Biochemist: The target is a DUF2622 domain-containing protein: MSKYIVRVELRDSESADYNELHEKMNAFGFYRFAKFTGSDDFYNLPDAEYMFYGTKATETVSYVGHLAKNVAEKIRKNPKVVVTEVKDLFQLGLDKF

The starting binder is a nanobody: EVQLVESGGGLVQPGGSLRLSCAASGFTLSPVTPIGWVRRAPGKGEELVAYIIRVIDLTWYADSVKGRFTISADISKNTAYLQMNSLRVEDTAVYYCARGDFTGPKVGPGAYWGQGTLVTVSS

The predicted pose of the binder on its target:
């Protein structure tokens, strides 16, 4: 199982657009929370960040990036998307889930 | 029509057990979409009790129910379950099955839920 942190920034957006983005992203397996090293608890990710779990060999960084971009484009054109495959996660100051 | 229908509530003594069921109709439960249980007690707001992301078997429980409640989902039966053991008076509430974006103990926008089933824990 691969873990990806995905950052999405909408262009020319309003705050309500991000509420819609979170709903649509969640439907495709992009979650606004994650489990971090050293705790059994879940924490809410910073704004514009999502966790995606790759359970198939086809779910590579580029696949995940295109999926995130396609979802975000339903709201605003040409979103900024960065995907990082992560080995470990550490946080300070996040709100508990 | 898209519905979540809860069942299995009732009256039980402290220390007892109940199993709640949540049947989806009009749509198919997705293994990637969180499904869970929210409860509402008199004079209290909504509390997210438990949820599951079936595709990765990821479960979350509120601190108030950890070790006592177990959530599961059977996608083939289009149904989620909440096994409630060692019930306490403070577990008395209407329990709602909910589907959607869960961002912490609060239920996020776009959450979809049923009519609820009453659980009463009393001597």
């Amino acid at each position: 199982m691969s873990k990806y942190i995905v950052r999405v920034e909408l262009r020319d957006s309003e705050s309500a657009d991000y509420n819609e983005l979170h709903e649509k992203m969640n439907a495709f397996g992009f979650y606004r929370f994650a489990k971090f090293t050293g705790s059994d608890d879940f924490y809410n990710l910073p704004d514009a960040e999502y966790m995606f779990y790759g359970t198939k060999a086809t779910e590579t960084v580029s696949y995940v990036g295109h999926l995130a971009k396609n979802v975000a484009e339903k709201i605003r054109k040409n979103p900024k998307v960065v995907v990082t495959e992560v080995k470990d996660l550490f946080q300070l100051g996040l709100d508990k889930f | 029509e898209v519905q979540l229908v809860e069942s299995g509530g009732g009256l039980v003594q402290p220390g007892g057990s109940l199993r709640l069921s949540c049947a989806a109709s009009g749509f198919t439960l997705s293994p990637v979409t969180p499904i869970g249980w929210v409860r509402r007690a008199p004079g209290k707001g909504e509390e997210l009790v438990a949820y599951i992301i079936r595709v990765i078997d990821l479960t979350w429980y509120a601190d108030s129910v950890k070790g006592r409640f177990t959530i599961s989902a059977d996608i083939s039966k289009n149904t989620a379950y909440l096994q409630m053991n060692s019930l306490r008076v403070e577990d008395t509430a209407v329990y709602y099955c909910a589907r959607g974006d869960f961002t912490g103990p609060k239920v996020g926008p776009g959450a979809y839920w049923g009519q609820g089933t009453l659980v009463t824990v009393s001597s």

Where do they meet?

Structural biologist: The binder's CDR2 region covers target Tyr31, Phe33, Phe42 and Tyr53. CDR1 meets target Asn26 and Tyr31, while CDR3 reaches target Glu23, Arg32 and Phe97. Numbering is sequential along each chain, not by antibody convention. All structures and outcomes here are computed, not measured. Each round changes the reference, the best binder so far.

Biochemist: Binder Phe102 rests against target Phe97. Would I regret ordering F102M?

Structural biologist: Probably; predicted binding worsens. The variant cannot be placed reliably, so the cause is unclear.

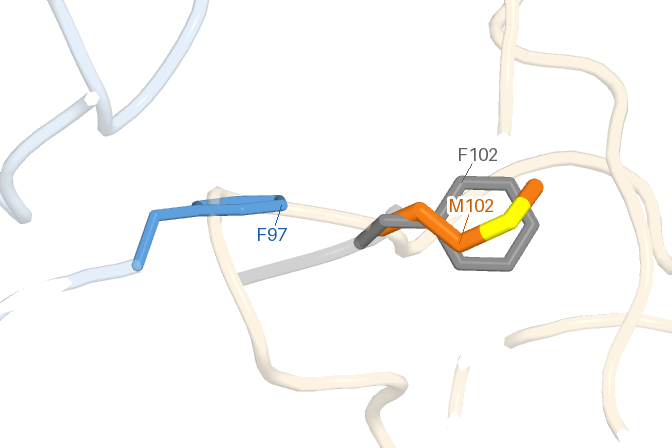
F102M overlaid on the reference near target Phe97, with the old side chain gray, the new orange and target residues blue. In every panel, a dashed line is a polar contact in that particular model; the text counts only contacts that most of the models share.

Biochemist: Gly104 grazes target Asn44 and Phe97. Does the binder attach better after G104D?

Structural biologist: No, it is predicted to attach less well, with no dependable placement. There may be little room for a side chain.

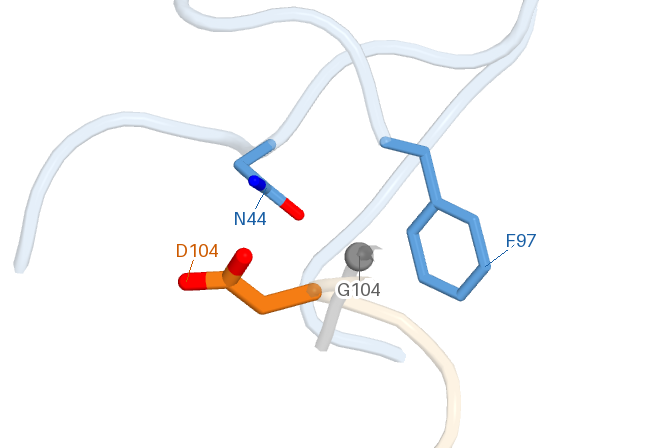
G104D overlaid on the reference near target Asn44 and Phe97.

Biochemist: Pro34 contacts target Asn26 and Tyr31, Pro105 meets target Phe97, and Gly110's backbone hydrogen-bonds to target Glu23. Where does the P34N, P105G, G110S variant land?

Structural biologist: On par in the predictions, so the reference stays. Asn34 only brushes its partners, Gly105 has no stable contact, and Ser110 hydrogen-bonds to target Glu23. Gains and losses may cancel.

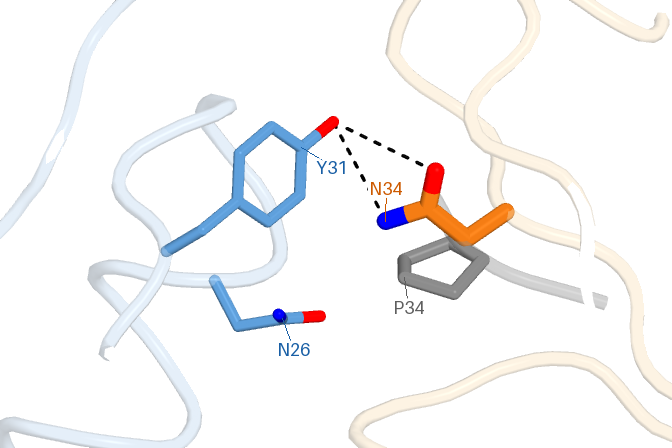
P34N with target Asn26 and Tyr31.

Biochemist: Ile53 sits against target Tyr31 and Phe33. How does I53F affect affinity?

Structural biologist: Predicted affinity decreases. The arrangement is uncertain, but a ring may be too bulky here.

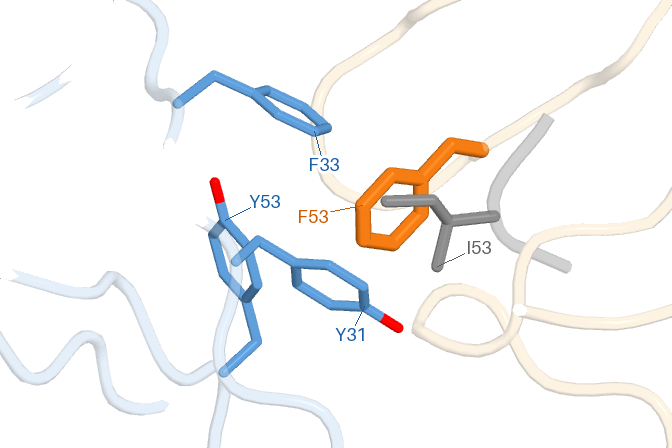
I53F with target Tyr31, Phe33 and Tyr53.

Biochemist: Pro105 leans on target Phe97. Would I regret P105K?

Structural biologist: Probably; modelled binding weakens, and no convincing complex emerges. A long, charged side chain may suit that aromatic neighbour poorly.

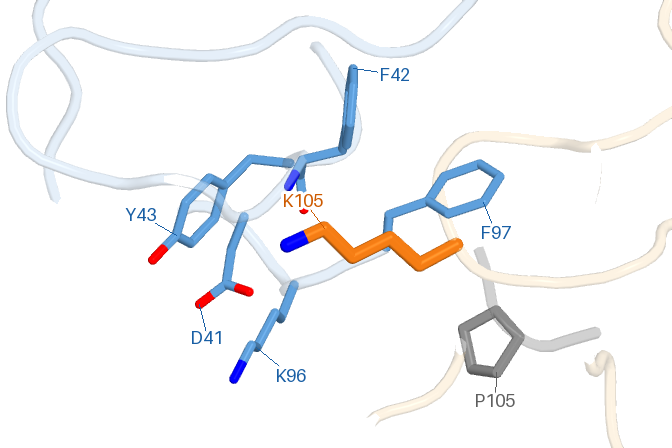
P105K overlaid on the reference near target Asp41, Phe42, Lys96 and Phe97.

Biochemist: Back to Ile53, against target Tyr31 and Phe33. Does I53L attach better?

Structural biologist: No, less well by prediction, and its position is unresolved. Leucine is equally large and similarly hydrophobic, so isoleucine's branching probably matters.

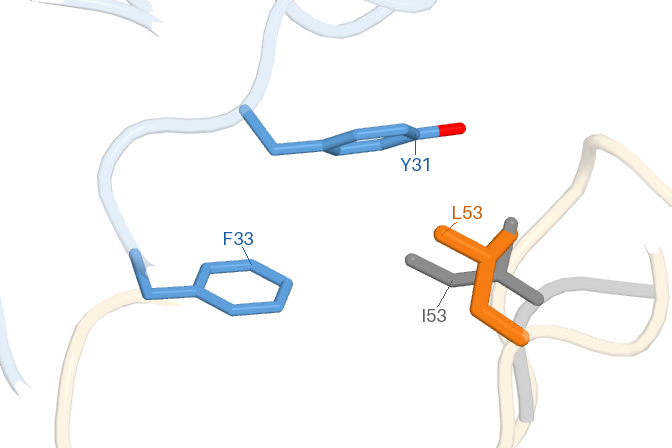
I53L with target Tyr31 and Phe33.

Biochemist: Where does G104Y land, replacing the glycine that skims target Asn44 and Phe97?

Structural biologist: Below the reference in predicted binding, without a trustworthy geometry. Two unlike replacements both hurt, suggesting a need for glycine's smallness or backbone freedom.

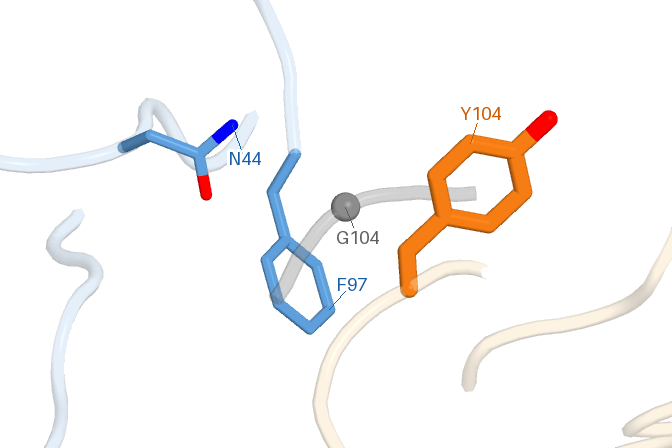
G104Y with target Asn44 and Phe97.

Biochemist: Tyr51 touches target Phe33 and Phe97. What does Y51V do to affinity?

Structural biologist: Computed affinity increases, making this the reference. Val51 keeps only target Phe97, and binder Asp63 loses its salt bridge to target Lys96. Those losses don't explain the gain; perhaps a smaller side chain lets the surfaces settle together.

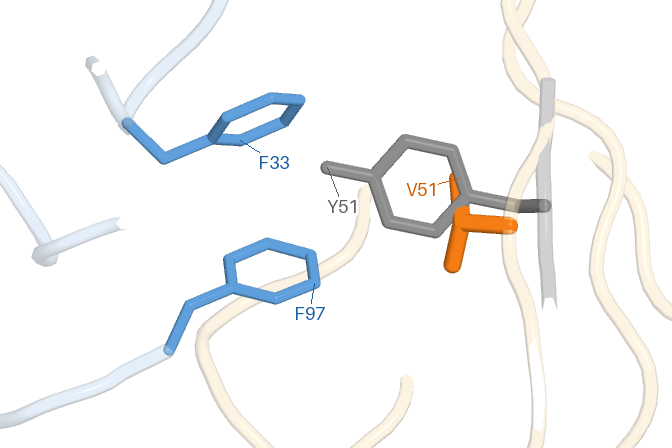
Y51V with target Phe33 and Phe97.

Biochemist: Ile56 now contacts target Tyr53, and Phe102 target Phe97. Would I regret I56P with F102T?

Structural biologist: Not really; expected binding is about the same, and neither is kept. Pro56 meets target Met1 and Tyr53, Thr102 meets target His22, and Val51 leaves target Phe97. Contacts seem to be traded without profit.

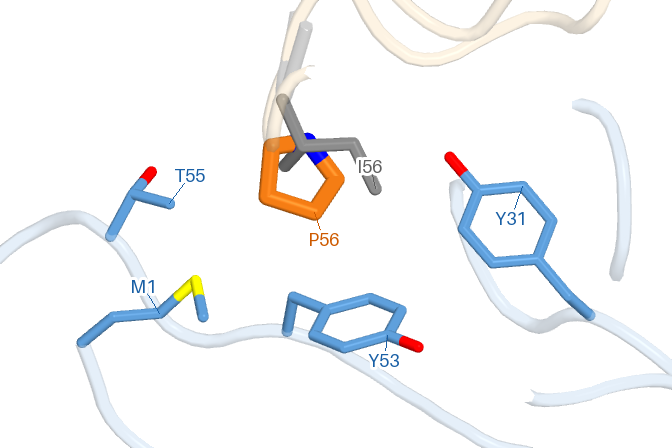
I56P with target Met1, Tyr31, Tyr53 and Thr55.

Biochemist: Val32's backbone hydrogen-bonds to target Tyr31, and Ile56 touches target Tyr53. Do V32I and I56L together improve attachment?

Structural biologist: No, it is modelled about as before, so the reference stands. Both contacts persist, and Ile32 also reaches target Phe28. These conservative changes appear tolerated together.

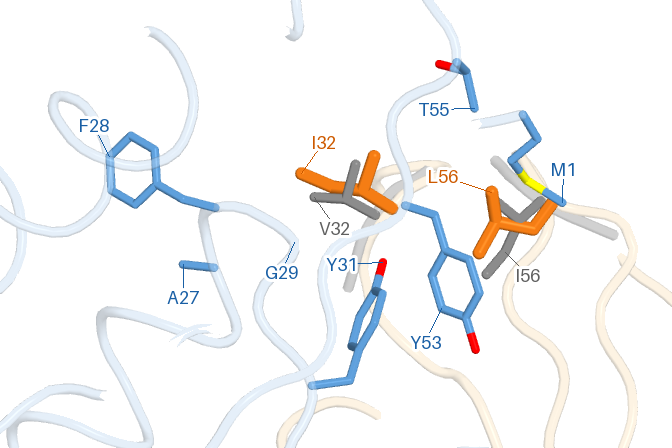
V32I and I56L with target Phe28, Tyr31 and Tyr53.

Biochemist: Ile53 lies against target Tyr31 and Phe33, Leu58 against target Phe42, and Pro105 now just brushes target Phe97. Where does I53A with L58R and P105R land?

Structural biologist: Far below the reference in predicted binding, with no reliable placement. Removing hydrophobic bulk while adding two charges probably spoils the fit to this aromatic surface, though no single change can be blamed.

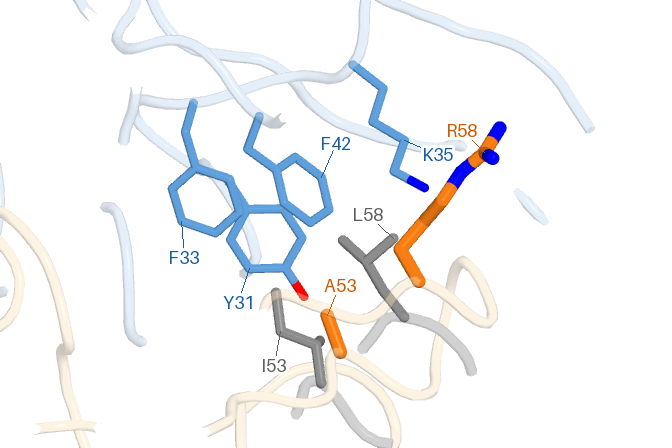
L58R and I53A with target Tyr31, Phe33, Lys35 and Phe42.

Biochemist: Evaluate I53N, again at the isoleucine contacting target Tyr31 and Phe33.

Structural biologist: Predicted affinity decreases. Asn53 hydrogen-bonds to target Tyr31, and binder Ile56 and Leu58 pick up target Phe33, but Trp60 loses target Phe42. A polar bond apparently cannot replace isoleucine's fit.

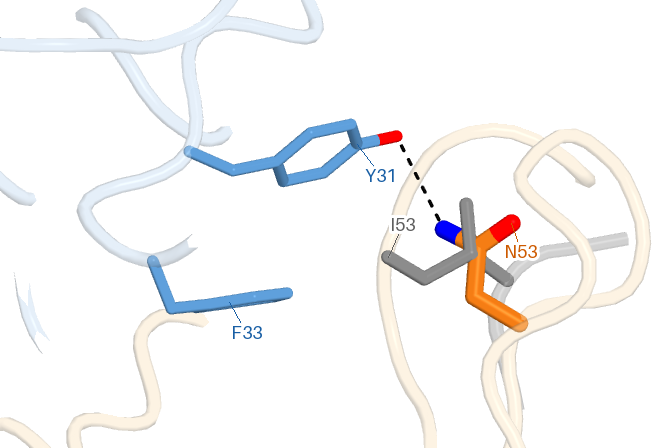
I53N with target Tyr31 and Phe33.

Biochemist: Val32's backbone bonds to target Tyr31, Thr103 hydrogen-bonds to target Arg32, and Gly110 now grazes target Glu23. Would I regret combining V32T, T103Y and G110S?

Structural biologist: No, predicted binding improves, and all three enter the reference. Thr32 keeps the backbone bond. Tyr103 lies against target Arg32 and Asn44 and hydrogen-bonds to the backbone of target Leu45, while Ser110 contacts and hydrogen-bonds to target Glu23. Tyrosine's reach and serine's hydroxyl plausibly help, but their shares can't be separated.

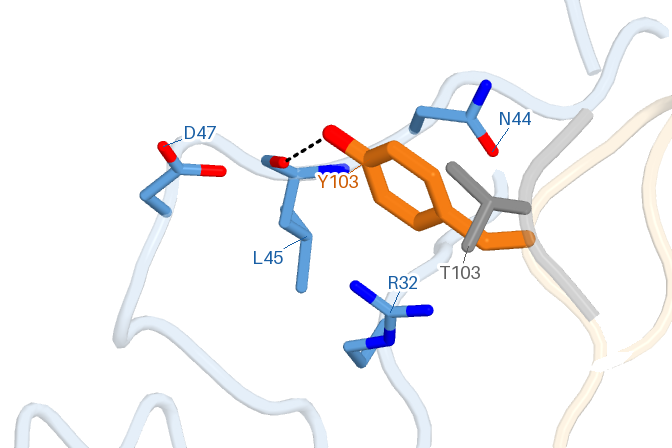
T103Y with target Arg32, Asn44, Leu45 and Asp47.

Biochemist: Val51 rests on target Phe97. Does the reversal V51Y attach better?

Structural biologist: No, it is expected to attach less well, so valine stays. The binder shifts, Tyr51 hardly reaches target Phe97, and contacts from Leu48 to target Phe97 and Ile53 to target Phe33 disappear. That supports the idea that tyrosine crowds this spot.

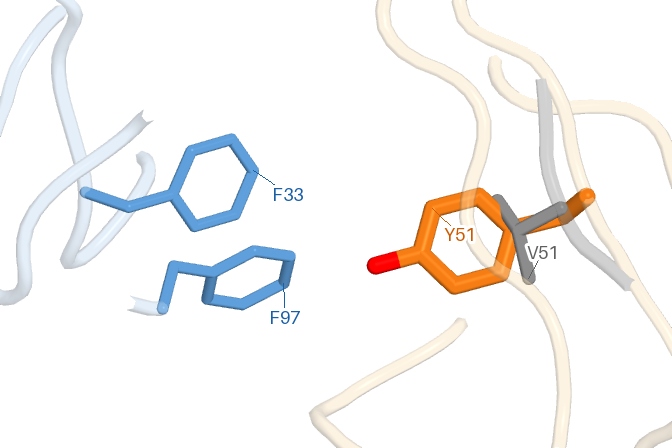
V51Y with target Phe33 and Phe97, the earlier binder overlaid on the new pose.

Biochemist: Ile56 currently touches target Met1 and Tyr53. Where does I56M land?

Structural biologist: Below the reference, by prediction. Met56 keeps both partners, so the contacts don't explain it.

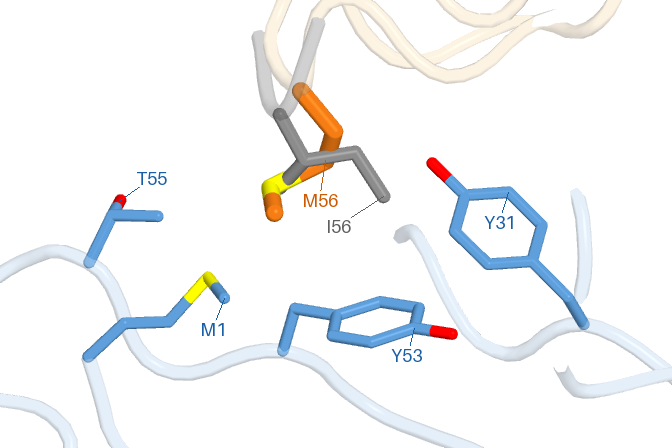
I56M with target Met1, Tyr31, Tyr53 and Thr55.

Biochemist: Binder Pro31 has no lasting target contact, and Phe102 meets target Phe97. How do P31E and F102M together affect affinity?

Structural biologist: Computed affinity increases, and both join the reference. Glu31 has no stable partner either, and Met102 retains target Phe97, leaving the gain unexplained. F102M alone hurts the starting design, so Glu31 or the intervening changes may make the difference.

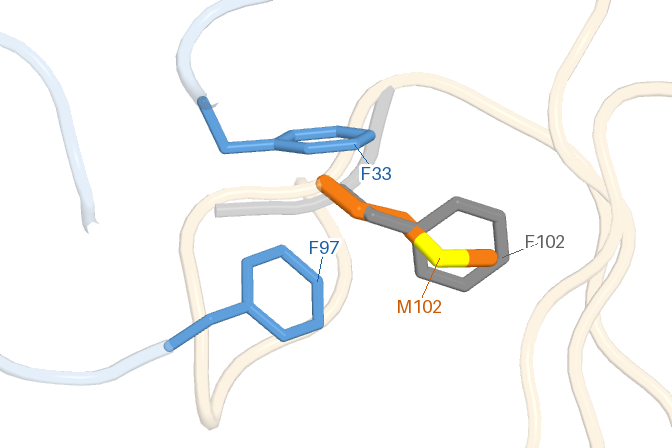
F102M with target Phe33 and Phe97.

Biochemist: Pro34 sits against target Asn26 and Tyr31. Would I regret P34N alone?

Structural biologist: No, modelled binding improves, giving a new reference. Asn34 keeps target Tyr31 and hydrogen-bonds to target Asn26. The backbones of binder Gly100 and Asp101 gain bonds to target Asn26 and Glu23, respectively. The amide probably helps organize a polar network along that target helix.

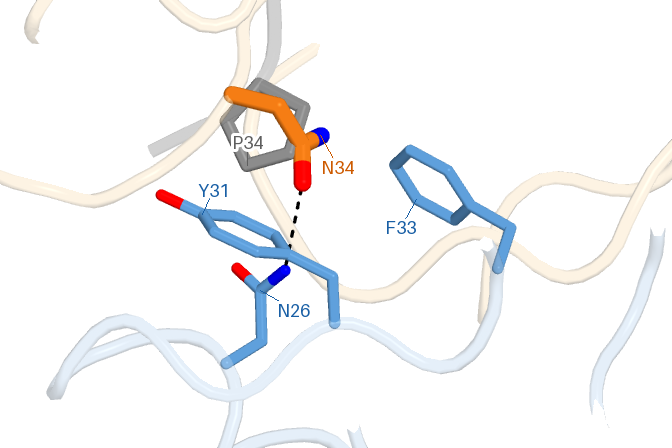
P34N with target Asn26, Tyr31 and Phe33.

Biochemist: Which design is best overall?

Structural biologist: This one, carrying P31E, V32T, P34N, Y51V, F102M, T103Y and G110S. It is predicted to bind far better than the start, with a confidently modelled interface: EVQLVESGGGLVQPGGSLRLSCAASGFTLSETTNIGWVRRAPGKGEELVAVIIRVIDLTWYADSVKGRFTISADISKNTAYLQMNSLRVEDTAVYYCARGDMYGPKVGPSAYWGQGTLVTVSS

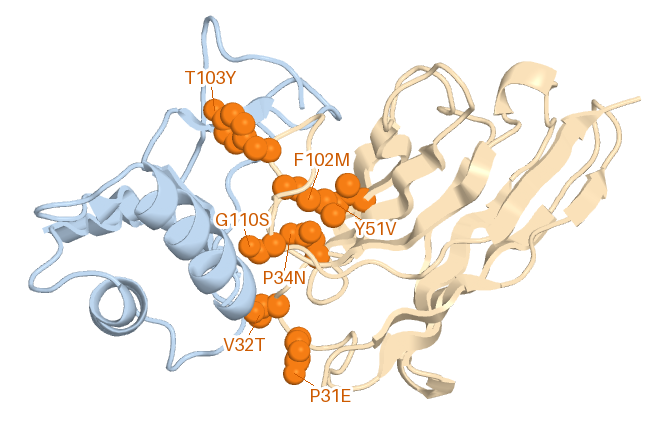
The final complex, with the target pale blue, the binder pale orange and side chains differing from the start as orange spheres.

Biochemist: So what does this target want?

Structural biologist: The predictions favor a closely fitted hydrophobic centre: binder Ile53 on target Tyr31 and Phe33, a compact Val51 on target Phe97, Ile56 on target Tyr53, and Leu58 and Trp60 around target Phe42. At the edges they favor hydrogen bonding: Asn34 to target Asn26, the backbone at binder position 32 to target Tyr31, and, as part of a combination, Tyr103 to target Leu45 with Ser110 beside target Glu23. Methionine at binder position 102 depends on context.

In the binder, they argue against tyrosine at 51, methionine at 56, long positive side chains at 105, giving Gly104 a side chain, and replacing Ile53, even with leucine.